Mutating a Minibinder Against a Halomonas Antitoxin Domain

The surface covered by the binder was a mostly helical face of an antitoxin Xre/MbcA/ParS toxin-binding domain-containing protein from Halomonas. Hydrophobic side chains ran along its middle, with charged residues and a short loop at the edges. All structures and binding effects described here were computed, and none were measured.

Target sequence: MLLGVPEPTYRRWHKQPTAARLDVNQLERMSLILDIYKALQILLPRADAADAWLHRPNHNPLFAGQPPLDRLLSGLVQDLYVVRQHLADLA

Starting sequence of the 87-residue minibinder: MKKKLLKKLSSSFGDGFLFDLLADIIYEPIKKYGGILSPDELADVLFEEFEEYRGNFSPKEIKYLKKIFRKIVEYVKEELKEEAKKQ

Predicted starting complex, target first:
């Protein structure tokens, strides 16, 4: 933001954002997925270990006895966020 | 549709993980814009929107993720083409 110009006037001079093909929810979910991917590469550097973790039923309350992959596929940003935070705590 | 896509692409960690999870998110934009943009154009635009949002990608990550996005767009457009033939 530029100082010395009222906020509405400055934004009116700049082109309004056009409709994006991805919304903020989609973009945030994609970003969290990439964070999770990178965290798993650190925590479980062998590809077979990470794959097994994703597909094996997990009794941690976060996963409620289901494979972690199921929670990542829920479509909800909150599920991705809590999994990302969980993995960050382990790192 | 989601289940069919994910079932076919259940693969080891790496390409499969990113493919499955990213495909689930960008399926609807591909359906909406796939008739307007070529597969390569659509994949590039979708990745560029993601890159602008998140930032901080290494060149290696950019190259890898562009490849993943192109694979997803190609696959989903082929699925939609097959689905249209059943109509």

Binder helix 2 lay across target M30, I33, Y37 and L72, while helix 3 reached from the target loop at A20 to L22 toward target S31 and D35. Every mutation below was in the binder. Each mutant was made from, and compared with, the baseline, meaning the best design up to that point.

The first mutant combined P29Y, E49I and R54T, and its predicted affinity was much lower. Binder E49 had formed a salt bridge with target R21 and hydrogen bonds to the loop backbone, whereas isoleucine could only rest against R21. Threonine gave up the bonds from binder R54 to target S31 and D35. These polar losses probably outweighed a new hydrogen bond from Y29 to the target A20 backbone.

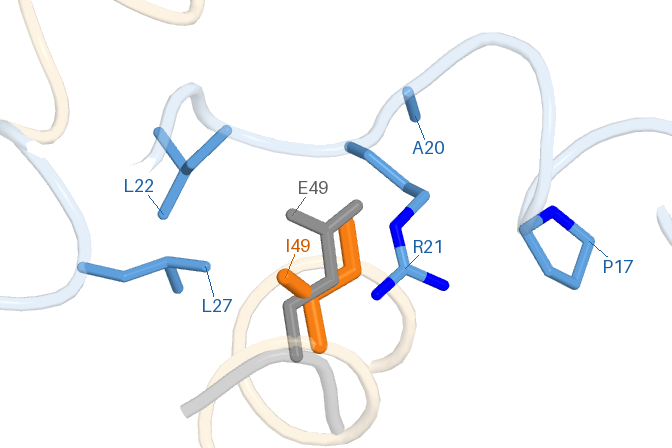
E49I near target A20, R21 and L22, with the old binder laid onto the new pose; old side chains are gray, new ones orange and target residues blue. Dashes in these pictures mark polar contacts in a single prediction; a bond that most other predictions lack is treated as absent in the text.

With L18Q, L22W and Y53N, predicted affinity also fell far below the baseline. Glutamine barely reached target Y37, on which L18 had packed, and asparagine lost the hold of Y53 on target L27 and E28. Tryptophan added contact with target L34, but the binder shifted. Replacing nonpolar surface with amides may have loosened the fit.

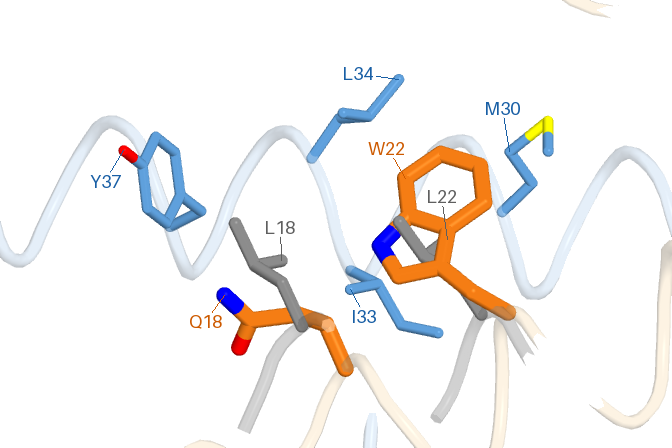
L18Q and L22W near target M30, L34 and Y37, with the old binder laid onto the new pose.

I25F, L37E and E49S gave a much lower predicted affinity. Phenylalanine kept most of the packing of I25 but lost target Q26, and E37 gained a hydrogen bond to target Q16. Serine seemed too short to replace E49, since it only grazed the target loop.

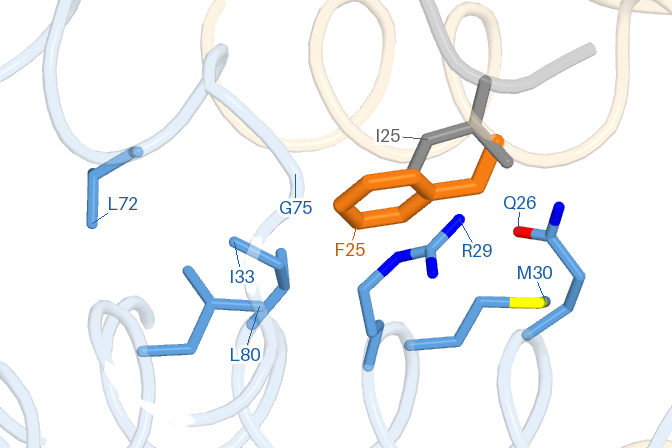
I25F among target Q26, R29, M30 and I33.

I25V, Y33W and F50Y left predicted affinity about the same. Valine still lay against target Q26, R29 and M30, and tryptophan against target R21. Tyrosine lost the contacts of F50 with target L27 and L34 but hydrogen-bonded to the target M30 backbone, a possible compensation. The starting design remained the baseline.

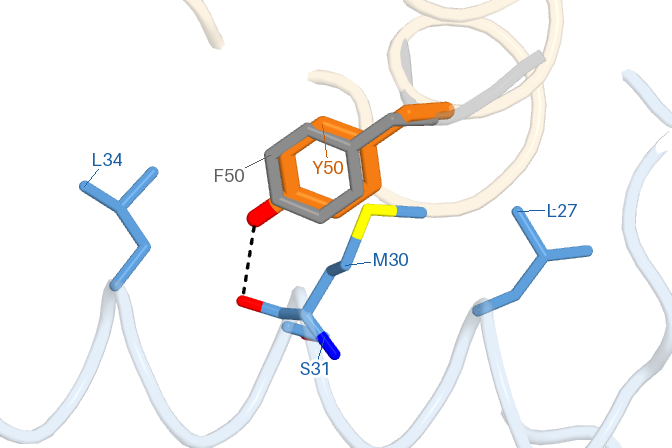
F50Y beside target L27, M30, S31 and L34.

For L18T, D24Y and I25R, predicted affinity was far lower. No reliable bound structure emerged, so new contacts could not be assessed. In the baseline, L18 covered target Y37 and I25 lay between target R29 and M30. An arginine there might have put positive charge beside R29 and against nonpolar surface.

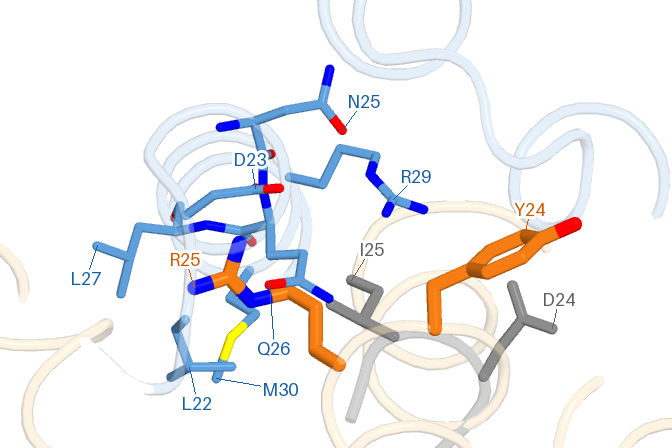
I25R and D24Y laid onto the earlier pose, near target Q26, R29 and M30.

L18N, Y53F and L65K likewise lowered predicted affinity greatly. The placement of the binder was again too uncertain to interpret. Phenylalanine lacked the hydroxyl that had bonded to target E28, and lysine introduced charge near target L34. Every polar replacement of L18 had now accompanied a large drop, suggesting a need for hydrophobic character, although none was tested alone.

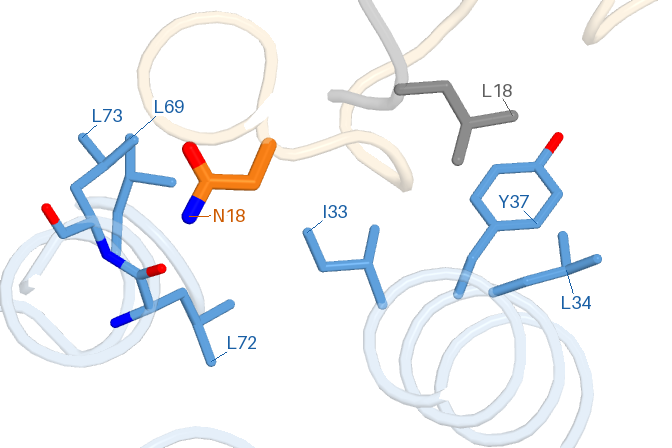
L18N laid onto the earlier pose, near target I33, L34 and Y37.

The next mutant carried F13N, L21M and E49Q, and its predicted affinity was higher. Glutamine gave up the salt bridge to target R21 but hydrogen-bonded to the backbone of target A20 and L22, so reaching the backbone may have mattered more than charge. Methionine kept the packing on target I33, L72 and L73. Asparagine abandoned the broad contact of F13 around target Y37, L40 and Q41, while binder D15 gained a hydrogen bond to that tyrosine. The contacts did not clearly explain the net gain. This mutant became the baseline.

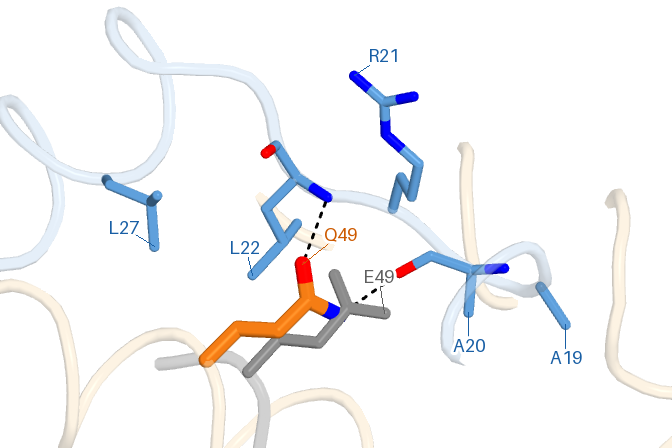
E49Q beside target A20, R21 and L22.

Adding D15E, Y64V and L65F made little difference to predicted affinity. Glutamate exchanged the hydrogen bond to target Y37 for packing, valine lost a marginal contact with the same ring, and phenylalanine covered target L34 as leucine had. Binder N13 formed new hydrogen bonds without evident benefit, and the baseline was kept.

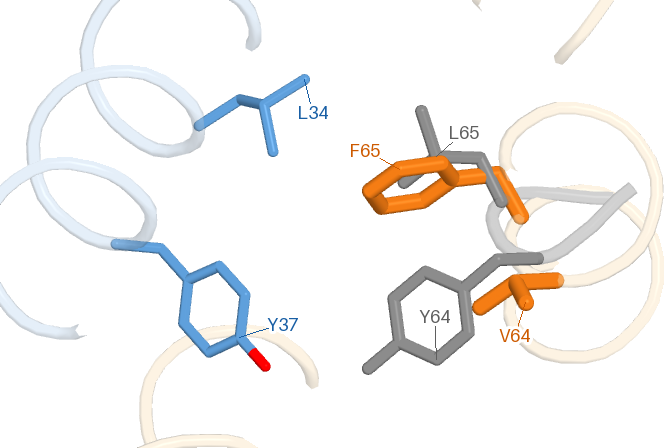
L65F and Y64V near target L34 and Y37.

Predicted affinity was much lower for P29L, Q49M and F50R. Leucine settled against target L22 and Q26, but methionine, unable to donate the hydrogen bonds of Q49, lost the target loop. Arginine bonded to target S31 and D35 while giving up the packing of F50 on target M30, and the binder moved. The new polar bonds apparently could not repay these losses.

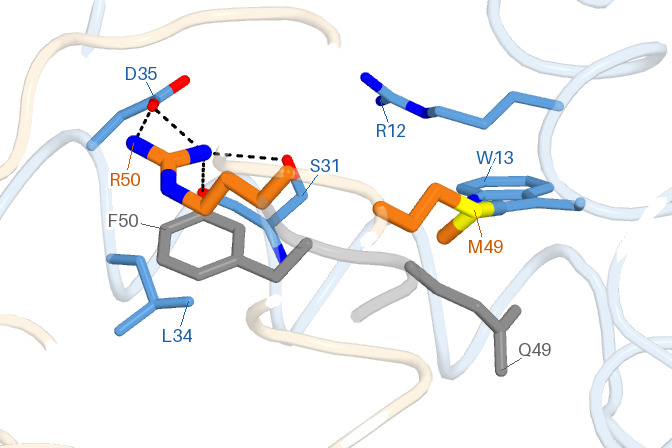
Q49M and F50R with target S31, L34 and D35, the old binder laid onto the new pose.

G14L, P29F and Y33N produced a higher predicted affinity. Glycine had scarcely met the target, whereas leucine packed on target Y37, L40, Q41 and A50, reclaiming much of the patch vacated by F13. Phenylalanine covered target A20, R21 and L22, a loop that proline had only brushed. N33 retained contact with target A20, and binder E28 gained bonds to target Q26 and R29. Added packing at both ends of helix 2 was a plausible cause, though the contributions could not be separated. All three mutations entered the baseline.

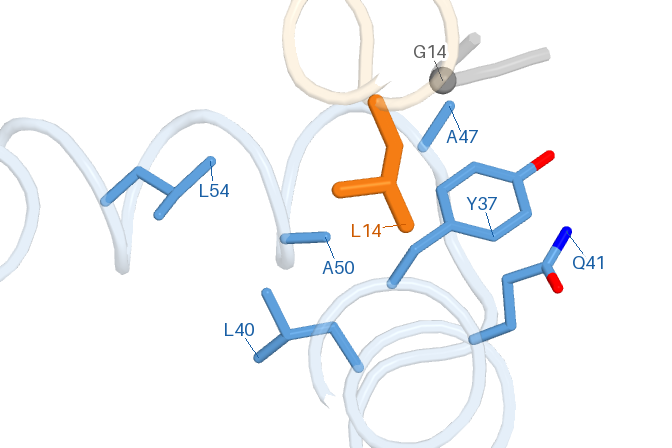
G14L among target Y37, L40, Q41 and A50.

N13Q, E28P and L46Y lowered predicted affinity. Q13 reached target D51, and Y46 added a hydrogen bond to the target A20 backbone while keeping the packing of L46 on target L22. Proline removed the bonds from binder E28 to target Q26 and R29. Lacking a backbone NH, it may also have disturbed helix 2.

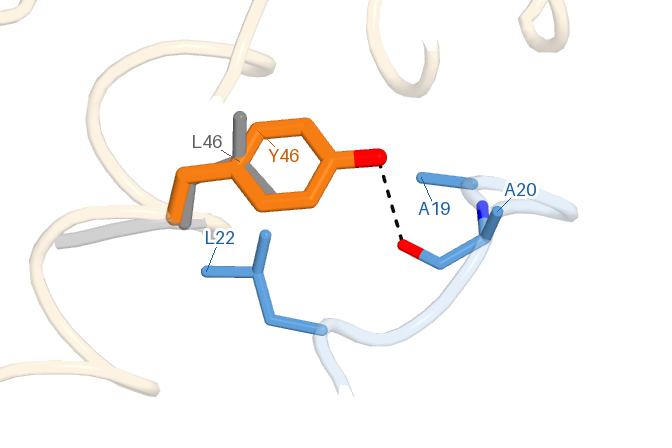
L46Y beside target A19, A20 and L22.

With F17L, D20K and M21L, predicted affinity was essentially unchanged. L17 kept target L54 and L72 but lost target I36 and L69, while K20 and L21 both picked up target L73. This hydrophobic patch seemed to accept different nonpolar shapes. The mutations were not retained.

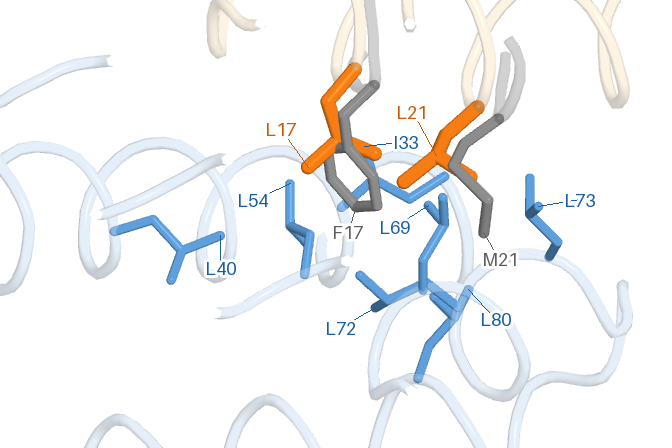
F17L and M21L among target I33, L54, L69, L72 and L73.

A mutant bearing Y53F, R54V and E61Y had lower predicted affinity. F53 still packed on target L27 and E28 but could not hydrogen-bond, and valine lost the bonds of R54 to target S31 and D35. Y61 exchanged a salt bridge with target K38 for packing and a hydrogen bond to target Q41. The polar contacts along this edge thus appeared useful as a group.

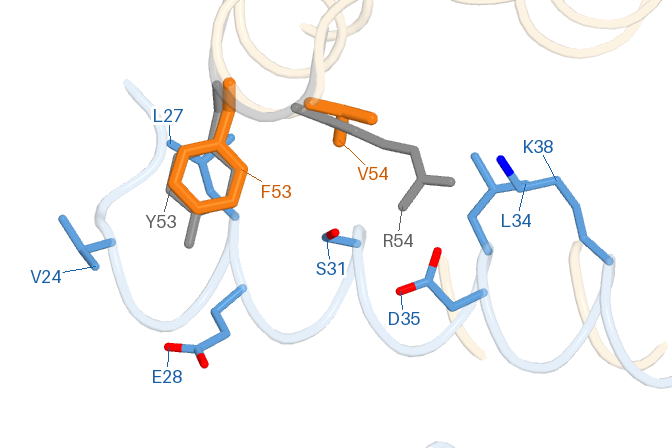
Y53F and R54V near target L27, E28, S31 and D35.

L22F, E28D and I62K kept predicted affinity near the baseline, which stayed in place. Phenylalanine covered target M30 and I33 just as leucine had, and position 62 remained off the interface. Aspartate lost the bonds to target Q26 and R29 at no apparent cost, so losing those bonds was unlikely to explain the drop with the E28P mutant.

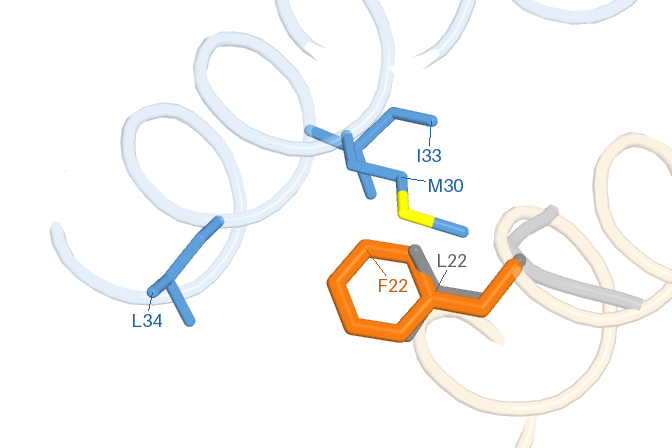
L22F beside target M30, I33 and L34.

Predicted affinity again held level with L5K, I25V and E28Q, and none was carried forward. Position 5 made no lasting target contact with either residue. Valine matched the packing of isoleucine on target Q26, R29 and M30. Glutamine lost the bonds of binder E28, further suggesting that this salt bridge was dispensable.

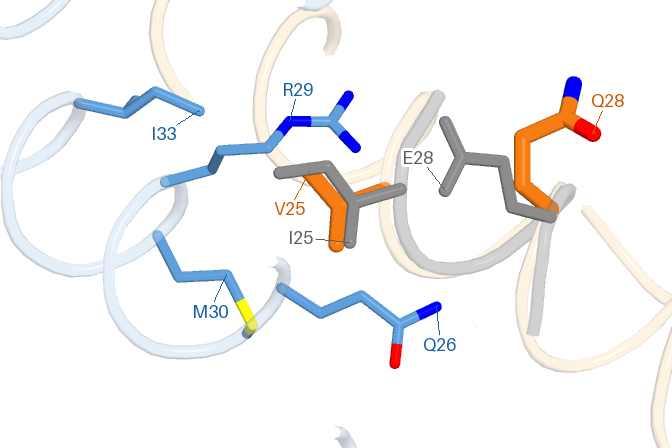
I25V and E28Q near target Q26, R29 and M30.

F29H, L46K and R54N brought a much lower predicted affinity. Histidine and lysine both hydrogen-bonded to the target A20 backbone, but they placed polar groups where F29 and L46 had covered target L22. Lysine also brought positive charge toward the loop bearing target R21. Asparagine only skimmed target S31 and D35, and like threonine and valine it was probably too short to replace R54.

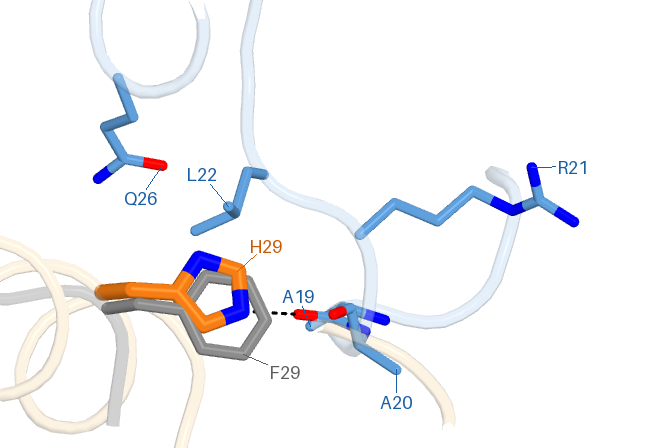
F29H beside target A20, R21 and L22.

L9D, L22F and Q49N had no clear effect on predicted affinity, so the baseline stood. Aspartate dropped the contact of L9 with target L73, and F22 again covered target M30 and I33. Although shorter than glutamine, asparagine preserved the hydrogen bond to the target L22 backbone, which may explain why it was tolerated.

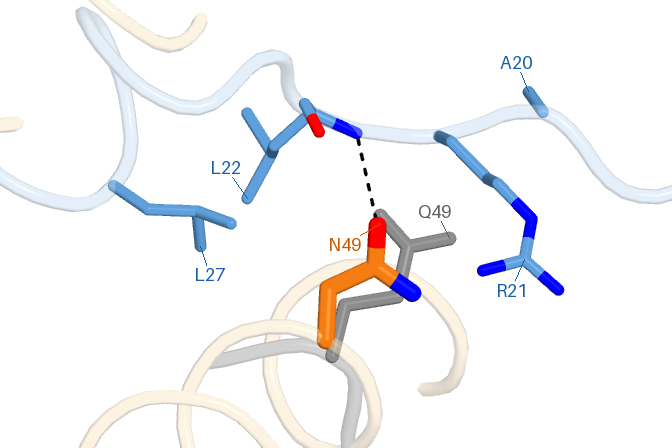
Q49N beside target A20, R21 and L22.

For S12N, D15V and Y64F, predicted affinity stayed about level and the baseline was retained. N12 lost a faint contact with target D51. Valine replaced the hydrogen bond from D15 to target Y37 with packing, and F64 also leaned on that ring. As with D15E, the hydrogen bond appeared replaceable.

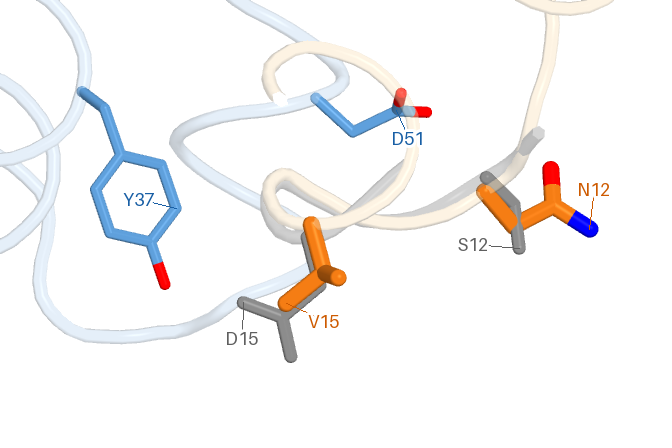
D15V and S12N near target Y37 and D51.

L14E, Q49E and Y64V left predicted affinity far lower. E14 hydrogen-bonded to target Q41 but lost the packing of leucine on target Y37, L40 and A50. E49 restored the salt bridge to target R21 and kept the backbone bond, while V64 lost only a marginal contact and had been tolerated earlier. Placing a charge against the hydrophobic patch at position 14 was the likeliest cause, although Q49E may have contributed.

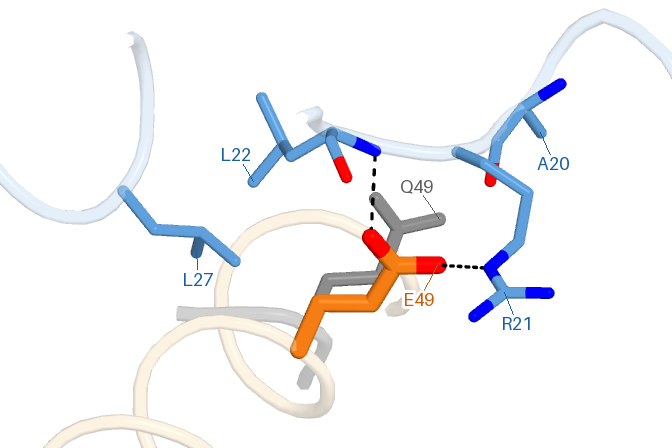
Q49E beside target A20, R21 and L22.

The best design overall therefore carried F13N, G14L, L21M, P29F, Y33N and E49Q. Its predicted affinity was higher than that of the starting design, and its interface was modelled with confidence.

Final sequence: MKKKLLKKLSSSNLDGFLFDMLADIIYEFIKKNGGILSPDELADVLFEQFEEYRGNFSPKEIKYLKKIFRKIVEYVKEELKEEAKKQ

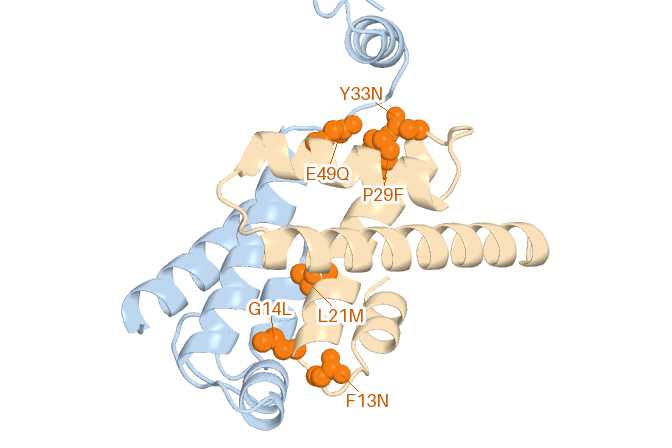
The final complex, with the target pale blue, the binder pale orange and side chains that differ from the start shown as orange spheres.

Because mutations came in groups, the preferences at single positions remained inferences. The predictions favored a hydrophobic face on binder helix 2: leucine at 14 and 18 around target Y37, nonpolar residues at 17 and 21 against target L72, leucine or phenylalanine at 22 and isoleucine or valine at 25 over target M30, and phenylalanine at 29 on the target loop. On helix 3 they favored leucine at 46, an amide at 49 to bond to the target L22 backbone, and an aromatic ring at 50. Y53 and R54 supplied the reach and polar groups suited to target E28, S31 and D35.

The predictions disfavored polar or charged residues at binder positions 14 and 18, charge at 25, 46 or 50, proline at 28, and the loss of hydrogen bonding at 49, 53 or 54. Positions 15 and 64 were more forgiving. New hydrogen bonds and salt bridges generally failed to raise predicted affinity when they came at the expense of hydrophobic packing.